Shaping a minibinder against an FCD domain

A phenylalanine sits amid leucines, valines and a methionine on the helical surface of an FCD domain-containing protein from Paludibacterium denitrificans. That protein is our target, and the binder is an 86-residue helical miniprotein.

Target sequence: MPYPAKTGLQNNWGSAVPWCAKPSNRWRPCIFCNWPMAKRARVAPFDGAIINQMLTHALRTAQLNAPQLWDARQALEYRIVELAALRRTAQDVAELQGLVEAMQLAVNDPATMTELDIRFHTTLARISGNPLFPALITALA

Starting binder: MKKFSAKQILLKQIQKERLKGAWHALQILKKKDLKKVKESSKVVDEKIDELKKVMKDKNLSDEEKFEKVLELVDELDEKIEEILKQ

Predicted starting complex, target first:
């Protein structure tokens, strides 16, 4: 299982992205309207497919390698579990319990296990309350 | 023949690890025990360092590396389960 030790410092993200938050108002969608930001932009669907394409390109061009992605996924998953433990409801626990039980029955069926594993981790990420995490988990799958 | 056997063992191990990982996360959520998340993270970091050493060891064949990886993963799972059992 791929657990590389550390991420290096990366300056590919964030230093130029404006954040628009105001008290008692909804977020202005300057970061969510377009990635990258453009003056006249169609609102893109917020999902992991766009992120996956960026990561695949970086892997193809050797700007990232698999251990670096695995290290990032590990850090992400620990934060997701931490937040989910604080925010879960009894219904959330029951849903995850059902997924684990389904995984136990599918241990000899790799295709079904892959589907269930994705559902488990996506569900866990949703429970965390930060919609970026389900997108990142999908992108890293 | 050995290629098919080793591939089947790897696929089984992958499914086993997916199930164990999901089960471990579920236990943490049931107990709301955030200290165990941090303890588990430290054990994982230690095992990752051991895995990196095995993968870089020029004196090990690919088969020996594979067997060492399986041993280290089993040890990691046991330590995490021990932490969660507290």
């Amino acid at each position: 299982m791929p657990y590389p030790a550390k991420t290096g410092l990366q300056n590919n993200w964030g230093s130029a992205v404006p954040w628009c938050a105001k008290p008692s108002n909804r977020w202005r969608p300057c970061i969510f309207c377009n990635w990258p930001m453009a003056k006249r932009a169609r609102v893109a669907p917020f999902d992991g497919a766009i992120i996956n394409q960026m990561l695949t390109h970086a892997l193809r061009t050797a700007q990232l390698n698999a251990p670096q992605l695995w290290d990032a996924r590990q850090a992400l998953e620990y934060r997701i579990v931490e937040l989910a433990a604080l925010r879960r409801t009894a219904q959330d626990v029951a849903e995850l319990q059902g997924l684990v039980e389904a995984m136990q029955l599918a241990v000899n069926d790799p295709a079904t296990m892959t589907e269930l594993d994705i559902r488990f981790h996506t569900t866990l990420a949703r429970i965390s309350g930060n919609p970026l995490f389900p997108a990142l988990i999908t992108a890293l799958a | 023949m050995k290629k098919f056997s080793a591939k089947q063992i790897l696929l089984k191990q992958i499914q086993k690890e997916r199930l164990k990982g999901a089960w471990h996360a579920l236990q943490i959520l049931k107990k709301k025990d955030l200290k165990k998340v941090k303890e588990s993270s430290k054990v994982v970091d230690e095992k990752i360092d051991e895995l990196k050493k095995v993968m870089k060891d020029k004196n090990l064949s690919d088969e020996e590396k594979f067997e060492k990886v399986l041993e280290l993963v089993d040890e990691l799972d046991e330590k995490i389960e021990e932490i969660l059992k507290q």

All structures here are computed, and each substitution's effect is inferred from how a model rates the interface, with nothing measured.

The binder's first helix runs across that phenylalanine, target Phe120, between target Thr114 and Asp117 toward one end and Arg88 at the other. A loop leads into the second helix, which lies along target Tyr78, Glu82 and Leu86. Each design makes one substitution in the parent, the best design so far.

Per the model, D49E probably leaves affinity about where it was. This second-helix position makes no steady target contact as aspartate or glutamate, and the longer side chain keeps the same charge. The parent stays.

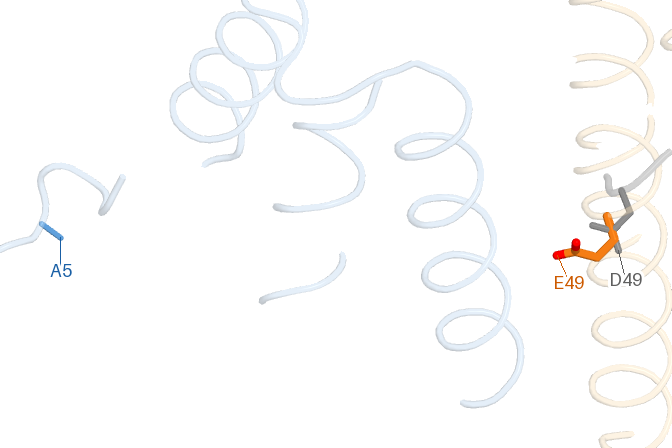
D49E near target Ala5, with the old side chain gray, the new one orange and target residues blue. Dashes in these pictures mark polar contacts in a single prediction; the description keeps to bonds found in a majority of the models.

Variant A22L behaves as a poorer binder in the prediction. Ala22, on the binder's first helix, rests against target Met103 and Phe120. With leucine, the model cannot place the binder confidently, which suggests too little room for the added carbons.

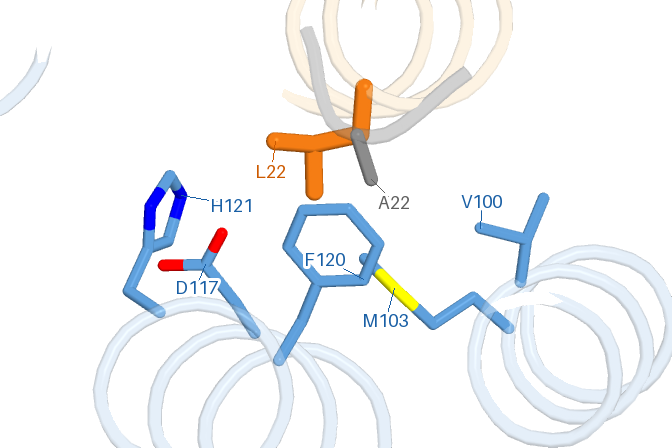
A22L among target Val100, Met103 and Phe120.

Think of I14L as neutral for predicted binding. It trades one hydrophobic isomer for another in the first helix, and neither holds a contact with the target. Isoleucine remains.

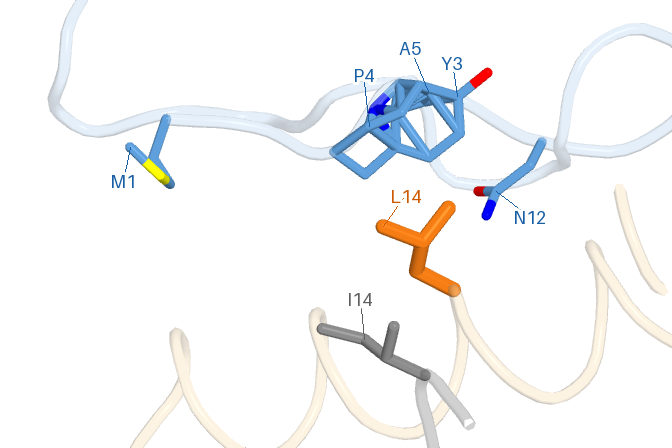
I14L near target Met1, Tyr3 and Pro4.

The model expects S40V to raise affinity. Ser40, in the binder's second helix, only grazes target Tyr78, and valine has no lasting target contact, so the contacts do not explain the gain. This design becomes the parent.

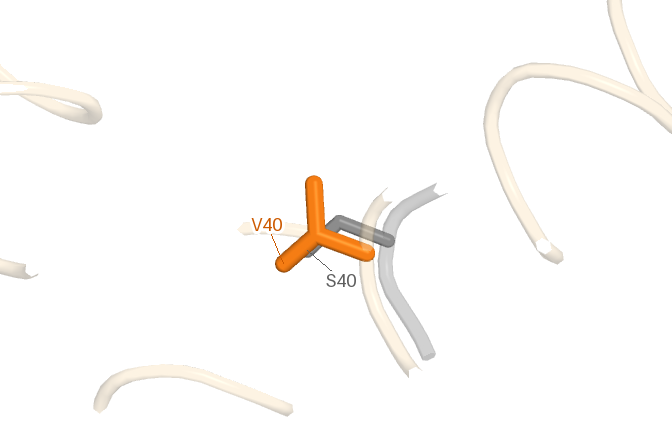
S40V, with no target residue close enough to show.

Variant K47F comes out as a weaker predicted binder. Lys47, farther along the second helix, has no regular partner on the target, yet an aromatic ring in place of its charge leaves the docking uncertain. No lost side-chain contact accounts for this.

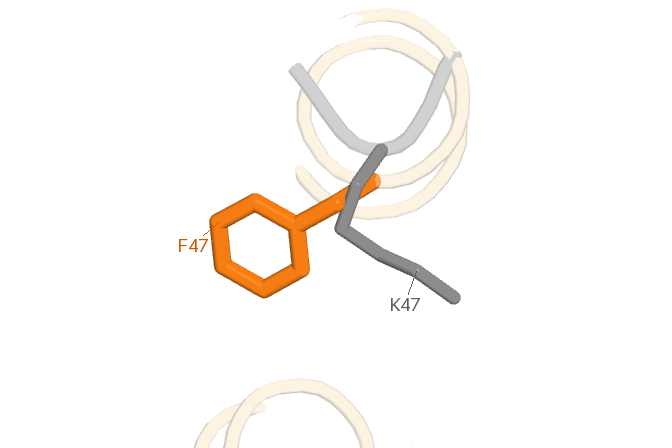
K47F, with no target residue within drawing range.

Count A22F as a large downgrade to predicted binding. Where the binder's alanine fits against target Met103 and Phe120, phenylalanine yields no reliable arrangement of the two proteins. As with leucine, crowding is the likely cause: a hydrophobic surface helps only if the side chain fits.

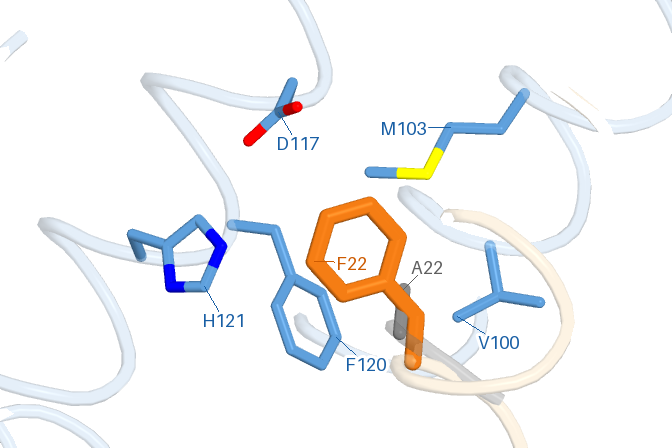
A22F among target Met103, Asp117 and Phe120.

According to the model, K16L probably lowers affinity. Lys16, in the first helix, has no steady target contact, and leucine just brushes target Val107. Elsewhere, binder Leu11 gains contact with target Pro110, and binder Lys12 hydrogen-bonds to target Asn108.

At the far end, though, binder Lys30 loses its backbone hydrogen bond to target Arg88, binder Lys32 leaves that arginine, and binder Lys31 brings its own positive charge close to it. The losses around Arg88 seem to outweigh the gains.

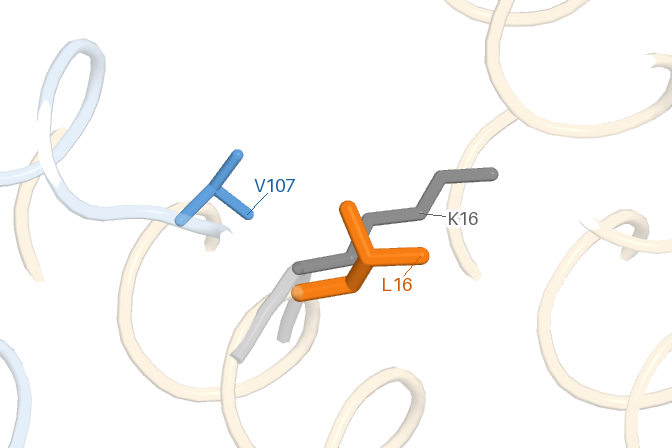
K16L beside target Val107.

Variant R18W is modelled as a compromised binder. Arg18, on the binder's first helix, lies against target Met113, Thr114 and Asp117, with a hydrogen bond to the threonine and a salt bridge to the aspartate. Tryptophan still touches those two but forms neither bond and loses Met113. Bulk apparently cannot replace a well-placed positive charge.

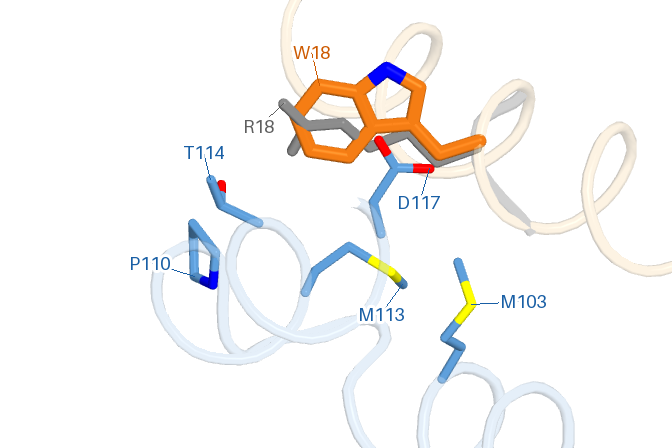
R18W with target Met113, Thr114 and Asp117.

Think of K32R as a predicted upgrade to binding. Lys32, in the binder's loop, leans on target Arg88 despite their matching charges. Arginine keeps that contact and adds hydrogen bonds to the backbone of target Leu86 and Arg88. Its guanidinium group offers several donors to backbone carbonyls, which plausibly explains the gain. The new parent carries S40V and K32R.

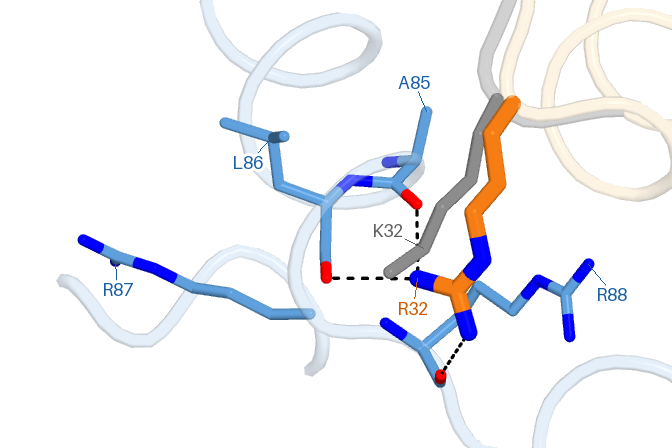
K32R with target Ala85, Leu86 and Arg88, the old binder overlaid on the new pose.

Per the model, A25D probably cuts affinity sharply. Ala25, in the binder's first helix, sits on target Phe120, and with aspartate no convincing complex emerges. Pressing a carboxylate against an aromatic ring likely strips away its water without supplying a polar partner.

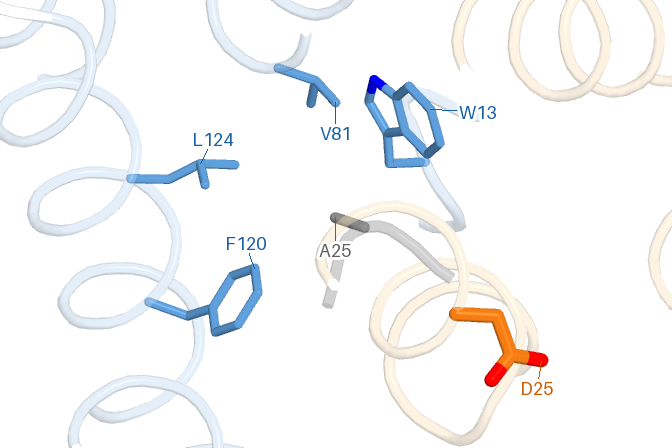
A25D overlaid on the parent's pose, near target Val81, Phe120 and Leu124.

Variant V37F behaves as a much weaker binder in the prediction. Val37, on the binder's second helix, nestles against target Glu82. Phenylalanine leaves the binding position unresolved, perhaps because its ring cannot fit between the helices.

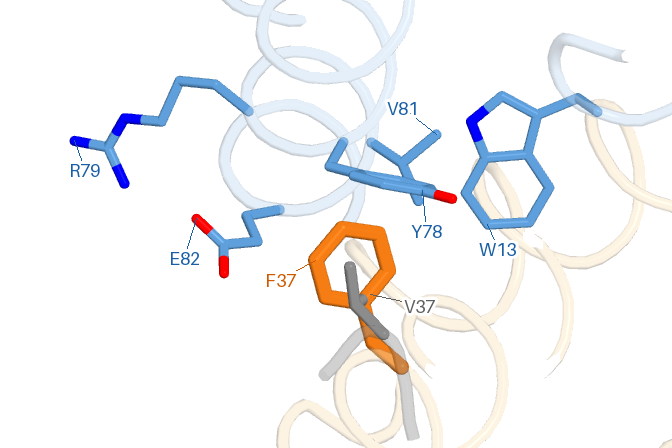
V37F overlaid on the parent's pose, near target Tyr78, Val81 and Glu82.

Read G21H as a step down in predicted binding. Gly21, in the first helix, makes no steady contact, while histidine touches target Glu77 and hydrogen-bonds to it and to target His121. But the binder shifts. Its Arg18 leaves target Thr114, bonds with Glu77 and His121, and approaches the like charge of target Arg73. Binder Arg32 also loses its bond to the backbone of target Leu86. The new bonds appear not to repay the disruption of the old ones.

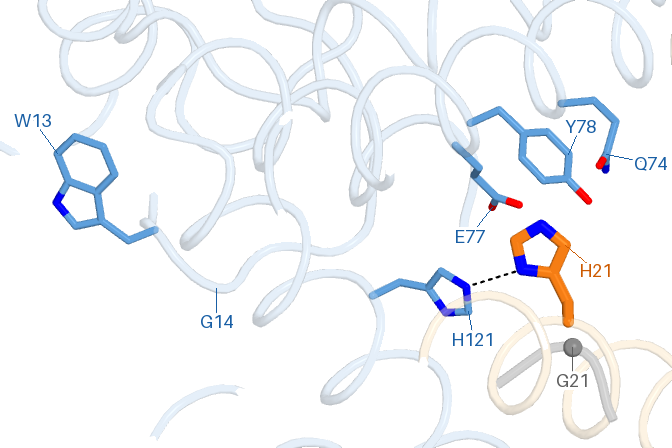
G21H with target Glu77, Tyr78 and His121.

The model expects V37T to reduce affinity greatly. Threonine has nearly the shape of the binder's valine against target Glu82, with a hydroxyl replacing one methyl, yet the model finds no dependable placement. Together with V37F, this suggests the position needs to be both compact and nonpolar, even beside a glutamate.

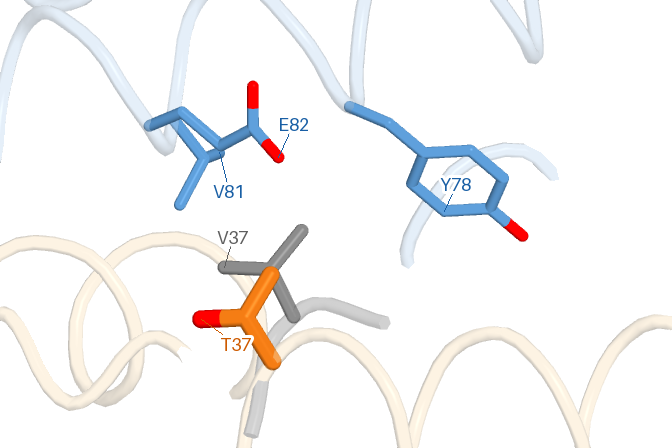
V37T overlaid on the parent's pose, near target Tyr78, Val81 and Glu82.

Variant L26A comes out as a far poorer predicted binder. Leu26 reaches from the binder's first helix to target Leu96, Gln97 and Val100. Alanine is too short to cover the same surface, and the docking becomes uncertain, presumably because that hydrophobic packing is lost.

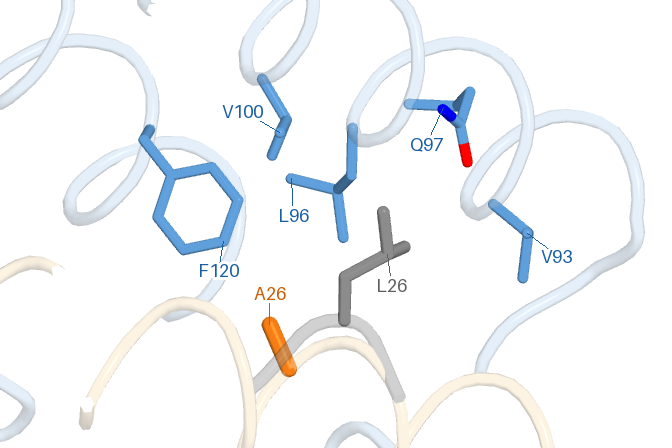
L26A overlaid on the parent's pose, near target Leu96, Gln97 and Val100.

Think of V73E as a major downgrade to predicted binding. Neither residue at this third-helix position holds a target contact, but the binder shifts and its Arg32 loses the bond to target Leu86's backbone. The new charge may disturb the binder's own helical packing, though the contacts cannot establish that.

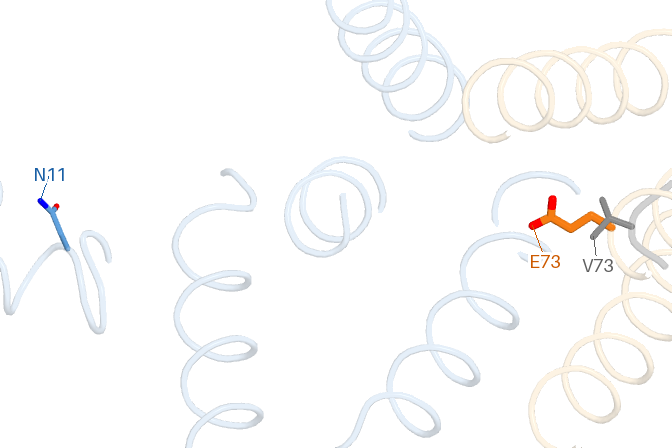
V73E near target Asn11.

Per the model, K30P probably weakens binding a great deal. Lys30, at the end of the binder's first helix, touches target Val93, hydrogen-bonds to target Gln97 and makes a backbone hydrogen bond to target Arg88. With proline, the model settles on no clear complex. Proline lacks lysine's reach and constrains the backbone, and either could be responsible.

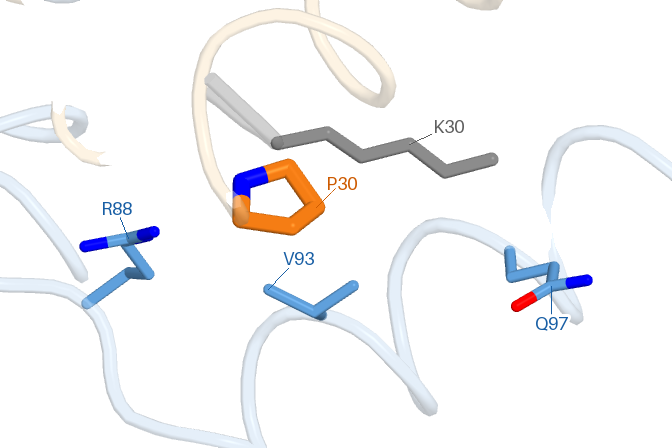
K30P with target Arg88, Val93 and Gln97.

Variant L34A behaves as an improved binder in the prediction. Leu34, early in the binder's second helix, contacts target Glu82 and Leu86, and alanine keeps both contacts. The binder shifts, and its Val37 now reaches target Val81, so the smaller side chain may let the helix seat more snugly. L34A joins S40V and K32R in the parent.

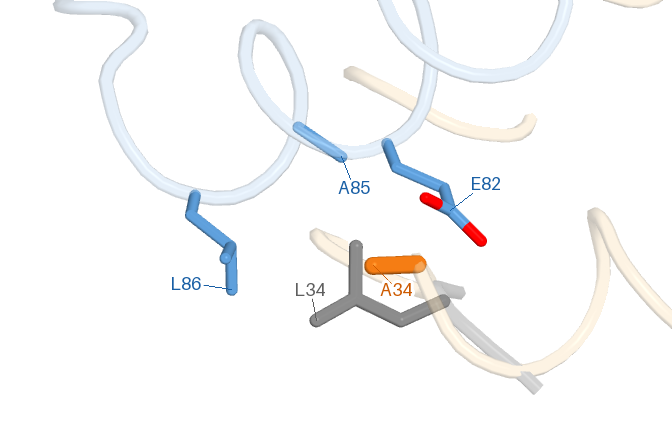
L34A with target Glu82, Ala85 and Leu86.

Count A22I as a large loss in predicted binding. Isoleucine keeps the alanine's contact with target Phe120 but loses target Met103. The binder moves, separating its Gln15 from target Pro110 and costing its Arg18 the packing against target Thr114. All three larger residues tried here fare worse than alanine, consistent with a tight space.

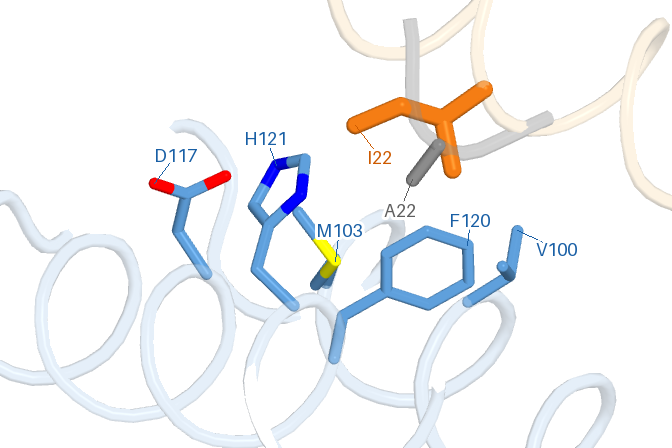
A22I among target Val100, Met103 and Phe120.

The model expects L29K to lower affinity steeply. Leu29, on the binder's first helix, fits among target Ala84, Ala85, Arg88 and Leu124, and its backbone hydrogen-bonds to Arg88. Lysine gives no trustworthy complex, probably because it puts a positive charge in a largely nonpolar hollow beside an arginine.

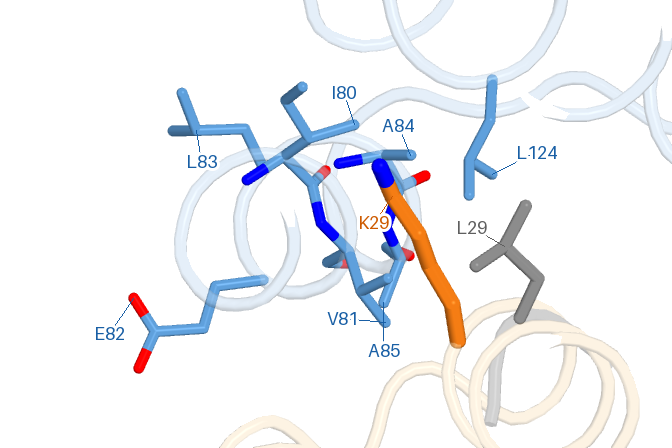
L29K overlaid on the parent's pose, near target Ala84, Ala85 and Leu124.

The best design combines K32R, L34A and S40V. Its modelled interface is confident, and it is predicted to bind far better than the start.

Final binder: MKKFSAKQILLKQIQKERLKGAWHALQILKKRDAKKVKEVSKVVDEKIDELKKVMKDKNLSDEEKFEKVLELVDELDEKIEEILKQ

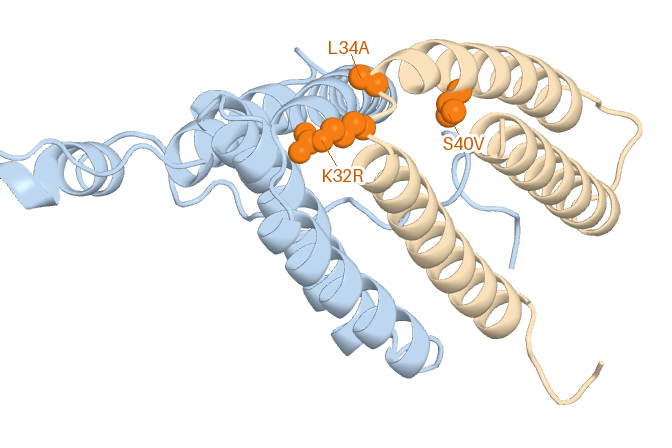
The final complex, with the target pale blue, the binder pale orange and the substituted side chains as orange spheres.

The predictions favor a binder whose first helix fits the hydrophobic surface closely: small Ala22 and Ala25 against target Phe120, Leu26 reaching target Leu96 and Val100, and Leu29 beside target Ala84, Ala85 and Leu124. Polar contacts hold each end. Binder Arg18 pairs with target Thr114 and Asp117, binder Lys30 bonds to target Gln97 and Arg88, and binder Arg32 bonds to the target backbone at Ala85, Leu86 and Arg88. On the second helix, the model prefers compact nonpolar residues: Ala34 against target Glu82 and Leu86, Val37 against target Tyr78, Val81 and Glu82, and, for unclear reasons, Val40.

They disfavor bulk at binder positions 22 and 37, charge at 25 and 29, a hydroxyl at 37, a shortened side chain at 26 and proline at 30. They also argue against new contacts that displace the polar ones at either end, and against assuming that a residue with no target contact, such as binder Lys47 or Val73, is free to change.